# Editing a minibinder against 3-isopropylmalate dehydratase

The target is the small subunit of a bacterial 3-isopropylmalate dehydratase.

Target sequence: MAGRAWKFGNDVDTDAIIPGRFLTNWNKHPERLKDFCFADARPEFAAGVRPGDVVVAGRNFGCGSSREGAPVAIRMTGVAVVIASSFARIFFRNAINVGLLPLESPEAAQDIRDGDLLEIDAVKGEIRNLTGGRAYAFKPLPAFLQEMLAGGGLARYVQRRLGITDC

Starting binder sequence: DSDKDLVLALRIKKGRLFLVMYVRKKKTKEKLSELVIEIEREDAEEAVEIFKNTVEKIAEKNGMEFIFKIEEEN

Computed backbone of the complex, before any changes:
Amino acid sequence: MAGRAWKFGNDVDTDAIIPGRFLTNWNKHPERLKDFCFADARPEFAAGVRPGDVVVAGRNFGCGSSREGAPVAIRMTGVAVVIASSFARIFFRNAINVGLLPLESPEAAQDIRDGDLLEIDAVKGEIRNLTGGRAYAFKPLPAFLQEMLAGGGLARYVQRRLGITDC
Amino acid sequence: DSDKDLVLALRIKKGRLFLVMYVRKKKTKEKLSELVIEIEREDAEEAVEIFKNTVEKIAEKNGMEFIFKIEEEN
Repeated sequence: MAGRAWKFGNDVDTDAIIPGRFLTNWNKHPERLKDFCFADARPEFAAGVRPGDVVVAGRNFGCGSSREGAPVAIRMTGVAVVIASSFARIFFRNAINVGLLPLESPEAAQDIRDGDLLEIDAVKGEIRNLTGGRAYAFKPLPAFLQEMLAGGGLARYVQRRLGITDC
Repeated sequence: DSDKDLVLALRIKKGRLFLVMYVRKKKTKEKLSELVIEIEREDAEEAVEIFKNTVEKIAEKNGMEFIFKIEEEN
């Protein structure tokens, strides 16, 4: 299924993804973060984003302070994939925990334009740019992780399998 | 609650690699639940890094001690 690309630049930090003023008690109602995702950096994002759309960015996406709410905010908008040249290490791991798939592809991140229609084959490791008529490769996560992410993230999968109840 | 440990282990058995996760009682070491996933050698470093982050956060959220270890079985 094709989704629209929302293109950002380099060094998009966690404050740009979800401004700190919206994080008070966010754990109680995490779904509300979707309304404020990129509120300062790209105000039209929250109202315009649709399920299946893709965030595309340059290097070091998710840098800055560790904010577990940042990947949650993106995921709650219905975005399941972020394509970037590189990710801040902490953001990468937090995204996996909540079922937001981080795809590292410098070629794709550089070439994709804002608004391009993309199809992503996470198993094959291919991003198709339907607007530009090009395809890009990325190294897929190991297959066992991809199946676990489909159920709402790695953290939920492990908790469920080990019988650890949510608080 | 510190009466339980959450363990992540990399198990090596006859050349095969497994990620093993389990909850156990801290005092008796009795395993209460277990999840075992076979992994490929080329995936091992990345898988350990990812799961270590996840399991450590689950342990912290639930008041359990996180333990990482390597197990060999011949």

All structures here are predictions, and every effect on binding is computed from them rather than measured.

## The binder's sheet and the surface around target Val158

Variant 1 makes the edit M21E in the starting design, which serves as the current lead. Met21, on the binder's second strand, rests against target Val158. The modelled interface deteriorates sharply, and the binder can no longer be placed on the target with confidence. A likely reason is that glutamate brings a charge to a hydrophobic contact, where it would lose water without gaining a partner.

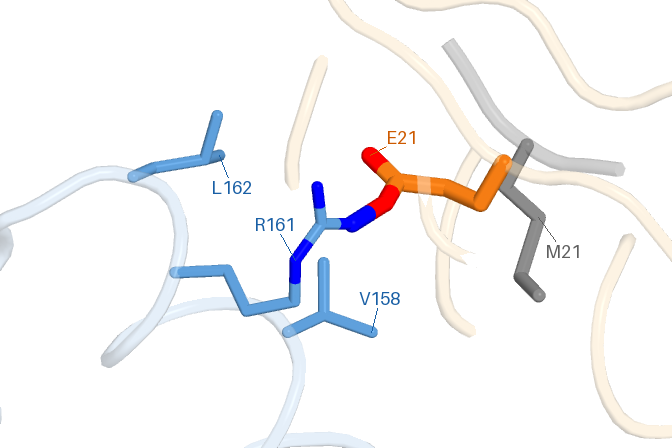
M21E beside target Val158, Arg161 and Leu162, with the old side chain in gray, the new one in orange and target residues in blue. The close-ups each come from a single predicted structure, whose polar contacts are dashed; the text counts only contacts that most of the models share.

Variant 2 is I39T/I58A. Binder Ile39 sits in a loop against target Phe144, while Ile58, on the binder's helix, contacts target Ala155, Val158, Gln159 and Ile164. The pair makes the modelled interface much worse. Thr39 holds no consistent contact, and Ala58 only grazes target Gln159. Both edits remove hydrophobic surface, which probably explains the loss, though their shares cannot be separated.

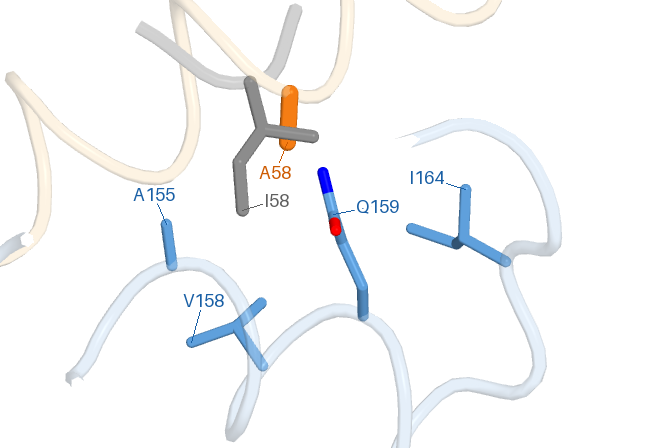
I58A with target Ala155, Val158, Gln159 and Ile164.

Variant 3, M21L, again replaces the methionine that lies against target Val158. The modelled interface is essentially unchanged, so the current lead stays. Leu21 keeps that contact, and elsewhere binder Lys61 gains a salt bridge to target Asp166. A nonpolar side chain of similar size appears able to do methionine's job.

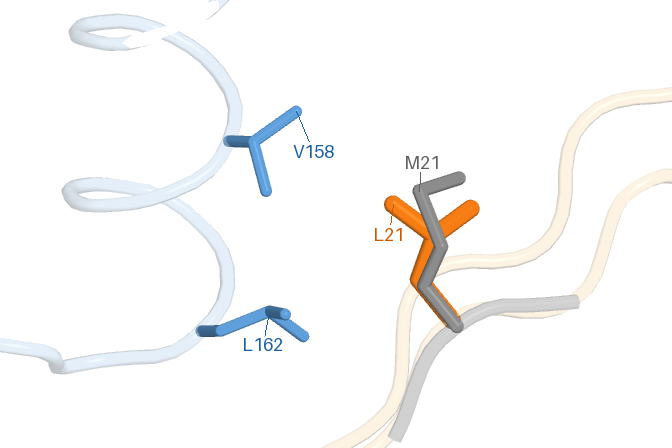
M21L with target Val158 and Leu162.

Variant 4, M21Y/E49V, changes that methionine along with Glu49, a binder helix residue that forms salt bridges with target Arg89 and Arg93. The modelled interface deteriorates severely, leaving no reliable binding geometry. Tyrosine may be too bulky for its site, and valine cannot pair with the arginines. Either edit, or both, could be responsible.

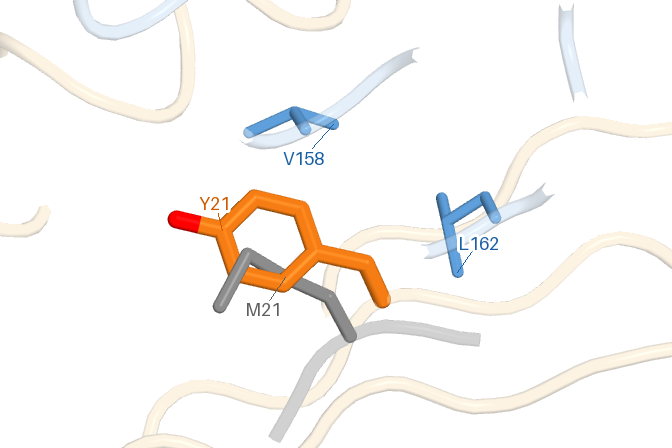
M21Y with target Val158 and Leu162.

Variant 5, L6V, shortens a residue on the binder's first strand that contacts target Ile164. The modelled interface holds level, and the edit is not kept. Val6 only brushes target Leu162, while binder Met21 gains a contact with that same leucine. The original contact seems either minor or easily compensated.

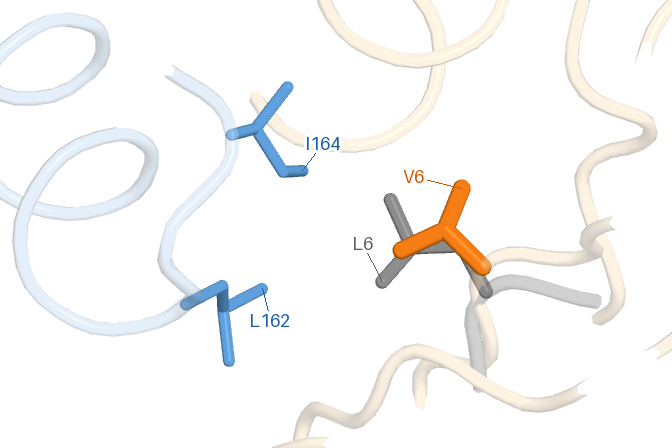
L6V with target Leu162 and Ile164.

Variant 6 is E34Q, on the binder's third strand, where Glu34 makes only glancing contact with target Leu162. There is no appreciable change in the modelled interface, and the current lead stands. Gln34 lightly touches target Arg161 and Leu162. The glutamate has no salt bridge to the target, which may be why its charge is dispensable.

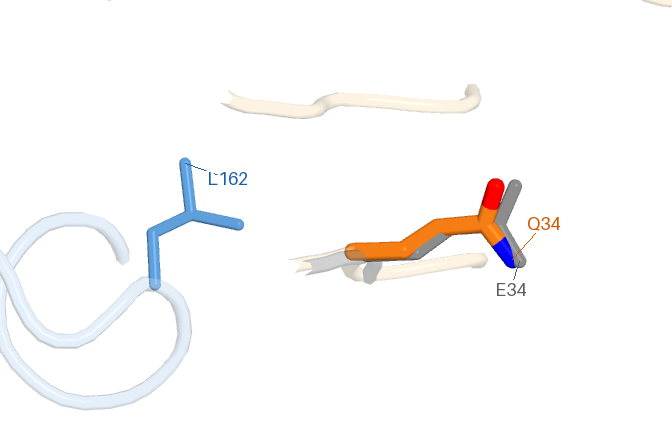
E34Q with target Leu162.

## The binder's helix, the hydrophobic patch and the arginines

Variant 7, F51L, edits the middle of the binder's helix, where Phe51 nestles among target Phe144, Leu145, Met148 and Leu154. The modelled interface stays about the same, and phenylalanine is retained. Leu51 keeps only the contact with target Met148, and binder Ile37 and Thr54 lose some packing. However, binder Leu19 and Ala47 now meet target Phe144, and the bridge from binder Lys61 to target Asp166 appears. These gains plausibly offset the smaller side chain.

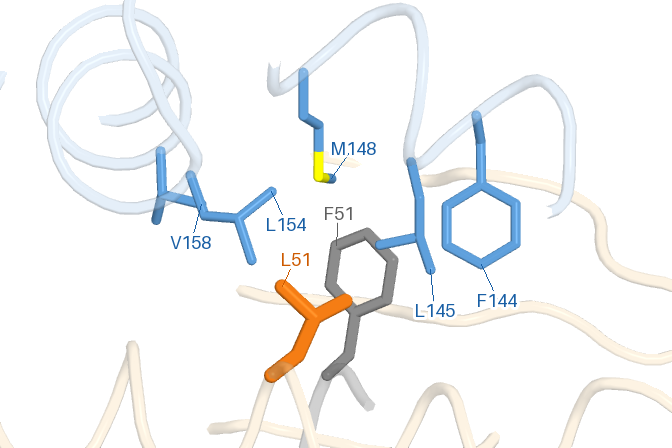
F51L with target Phe144, Leu145, Met148, Leu154 and Val158.

Variant 8 combines two helix edits, A47G/E49D. Binder Ala47 skims target Phe144, and binder Glu49 pairs with target Arg89 and Arg93. The modelled interface neither improves nor deteriorates, so the current lead is unchanged. Gly47 remains in slight contact, Asp49 bridges only to target Arg93, and binder Asp43 gains a contact with target Phe144. Keeping a negative charge near the arginines may be enough, even with a shorter reach.

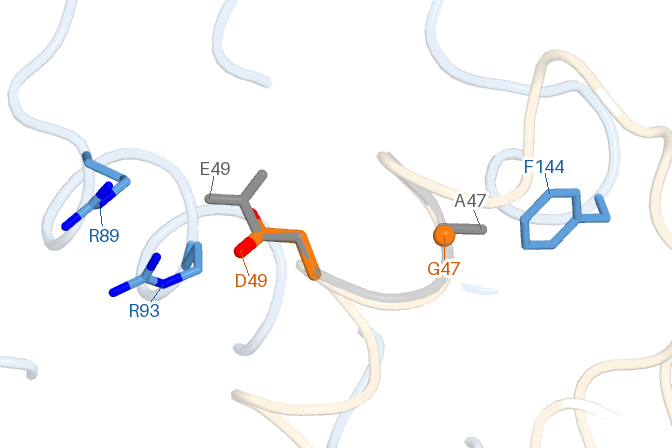
A47G/E49D with target Arg89, Arg93 and Phe144.

Variant 9, F51R, replaces the ring that sits among target Phe144, Leu145, Met148 and Leu154. A large deterioration of the modelled interface follows, and the binder's placement becomes uncertain. Arginine is long, but its charged tip needs water or polar partners, which this hydrophobic patch is unlikely to supply.

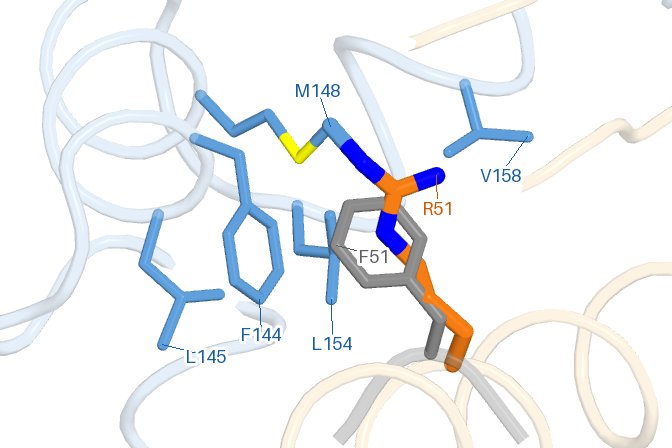
F51R with target Phe144, Leu145, Met148, Leu154 and Val158.

## Around the target's C-terminal tail

Variant 10 is S33M. Ser33, on the binder's third strand, lies against target Leu162 and hydrogen-bonds to its backbone. The modelled interface comes out comparable to that of the current lead, which keeps its serine. Met33 loses the hydrogen bond but preserves the packing, and binder Lys61 again pairs with target Asp166. The bond may contribute little, or the added nonpolar surface may make up for it.

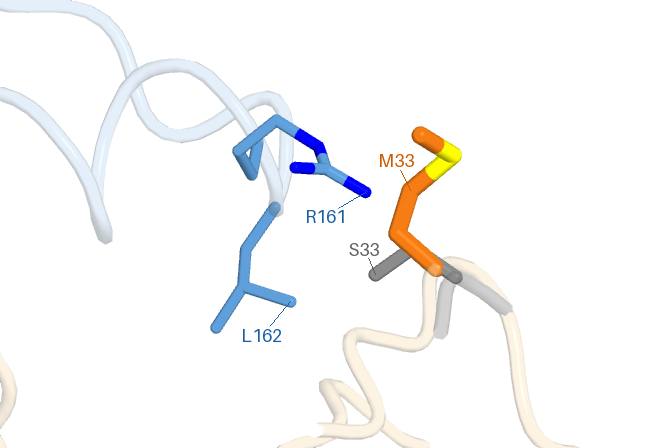
S33M with target Arg161 and Leu162.

Variant 11 is E49D/N62H. Binder Glu49 bridges to target Arg89 and Arg93, and Asn62, near the end of the binder's helix, touches target Ile164. The modelled interface improves, and this variant becomes the current lead. Asp49 holds both arginines here. His62 contacts target Ile164 and Asp166 and hydrogen-bonds to the backbone of target Thr165.

The histidine's wider hold on the tail is a plausible cause, although neither edit is tested alone. Binder Lys61 also bridges to target Asp166, but that pairing appears in several neutral variants and is unlikely to explain the gain by itself.

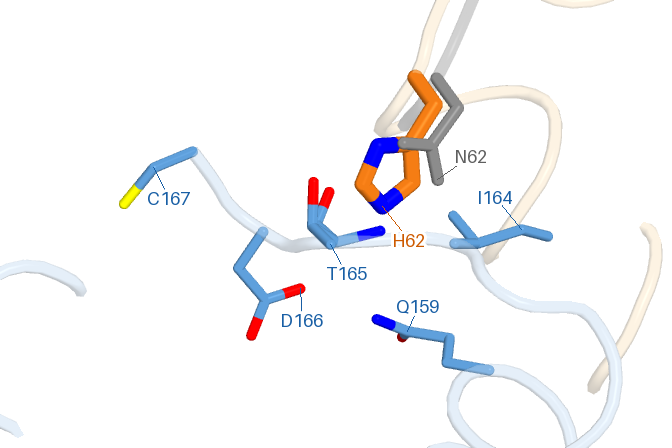
N62H with target Gln159, Ile164, Thr165, Asp166 and Cys167.

## The central patch and its borders

Variant 12, F51A, removes from the current lead the ring that contacts target Phe144, Leu145, Met148 and Leu154. The modelled interface deteriorates markedly, and the edit is dropped. Ala51 has no stable contact, and binder Ile37 loses target Phe144, although binder Glu46 and Ala47 pick up contacts nearby. Since leucine is tolerated here and arginine is not, the position seems to need nonpolar bulk, though not necessarily a ring.

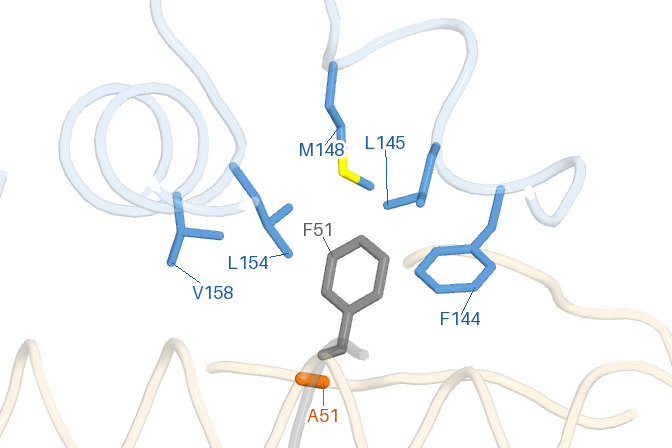
F51A with target Phe144, Leu145, Met148, Leu154 and Val158.

Variant 13, I50L, changes the neighbouring helix residue, which in the current lead touches target Ile96 and Leu145. This edit improves the modelled interface and is carried forward with E49D/N62H. Leu50 lies against target Phe92, Arg93 and Ile96. Binder Glu46 also gains a salt bridge to target Arg89, and binder Phe51 reaches target Val158. Leucine matches isoleucine in size but branches farther from the backbone, so the gain probably reflects a better fit of shape.

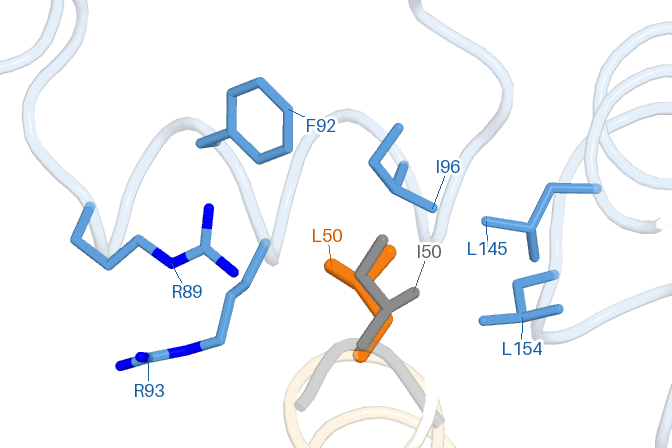
I50L with target Arg89, Phe92, Arg93, Ile96, Leu145 and Leu154.

Variant 14 is T54S, one turn along the helix. Binder Thr54 hydrogen-bonds to target Asn97 and sits against it and target Leu154 and Ala155. The modelled interface improves, and T54S joins the current lead. Ser54 keeps the bond to Asn97 and the contact with Leu154, and adds a hydrogen bond to the backbone of Ala155. Binder Asn53 gains one to target Asn94. Losing the methyl group may let the hydroxyl settle more favourably in a tight space.

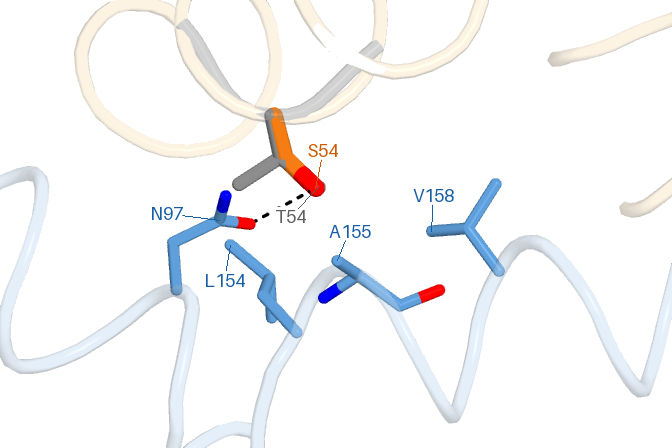
T54S with target Asn97, Leu154, Ala155 and Val158.

Variant 15 is F51Q/S54W. Binder Phe51 now contacts target Phe144, Leu145, Met148, Leu154 and Val158, while binder Ser54 bonds to target Asn97 and Ala155. The modelled interface deteriorates steeply, with no dependable arrangement of the complex, and the current lead stays. Glutamine puts a polar amide on the hydrophobic patch, and tryptophan probably overfills the serine's space. The two effects cannot be told apart.

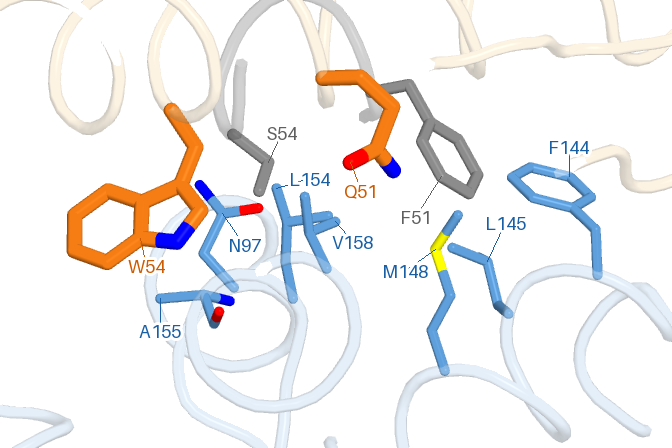
F51Q/S54W with target Asn97, Phe144, Leu145, Met148, Leu154, Ala155 and Val158.

Variant 16, I37W, enlarges a residue on the binder's third strand that rests on target Phe144 and Met148. The modelled interface is far poorer, and isoleucine stays. Trp37 keeps both partners and adds target Tyr157, but binder Leu35 loses that tyrosine. Binder Glu46 loses its bridge to target Arg89, and binder Leu50 trades target Phe92 for Leu145 and Leu154. The large ring may shift how the binder sits, though these exchanges do not fully explain so large a loss.

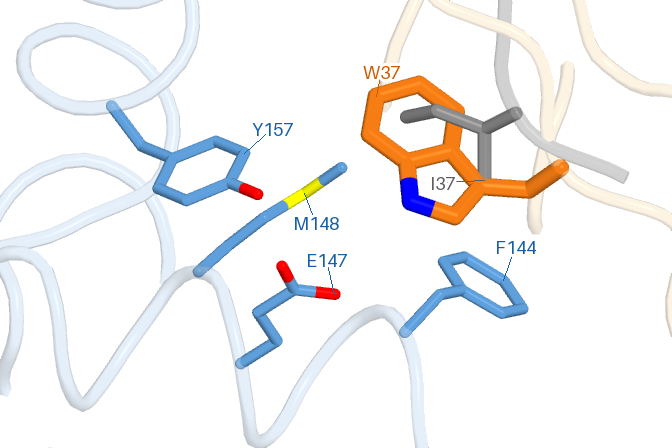
I37W with target Phe144, Glu147, Met148 and Tyr157.

## The whole interface

The best design overall is variant 14, which carries E49D/I50L/T54S/N62H. Its modelled interface is greatly improved over the starting design and is predicted with confidence.

Final binder sequence: DSDKDLVLALRIKKGRLFLVMYVRKKKTKEKLSELVIEIEREDAEEAVDLFKNSVEKIAEKHGMEFIFKIEEEN

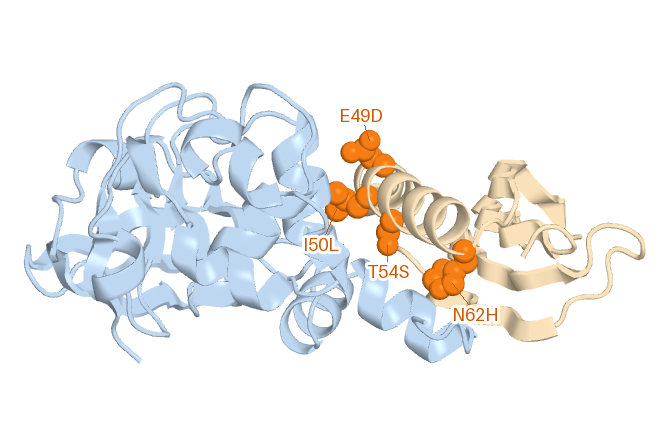
The final complex, with the target in pale blue, the binder in pale orange and the E49D/I50L/T54S/N62H side chains as orange spheres.

The predictions favor a binder with a closely fitted hydrophobic centre. Binder position 51 needs a sizeable nonpolar side chain, phenylalanine or leucine, facing the patch around target Met148. Position 21 accepts methionine or leucine against target Val158, and position 50 does better with leucine than isoleucine beside target Phe92 and Ile96. Isoleucine is worth keeping at binder positions 37, 39 and 58, although the last two are tested only together.

Around that centre, the predictions favor well-placed polar groups: a small hydroxyl side chain at binder position 54 for target Asn97 and Ala155, an acid at 49 for target Arg89 and Arg93, and histidine at 62 for the target's tail. The evidence for Asp49 and His62 is joint. Binder positions 6, 33 and 34 tolerate the edits tried.

The predictions argue against glutamate at binder position 21, arginine or alanine at 51, and tryptophan at 37. Paired edits also cast doubt on large rings at 21 and 54 and on a polar amide at 51. On this target, predicted binding benefits from modest refinements of shape and hydrogen bonding that leave the hydrophobic centre filled, uncharged and uncrowded.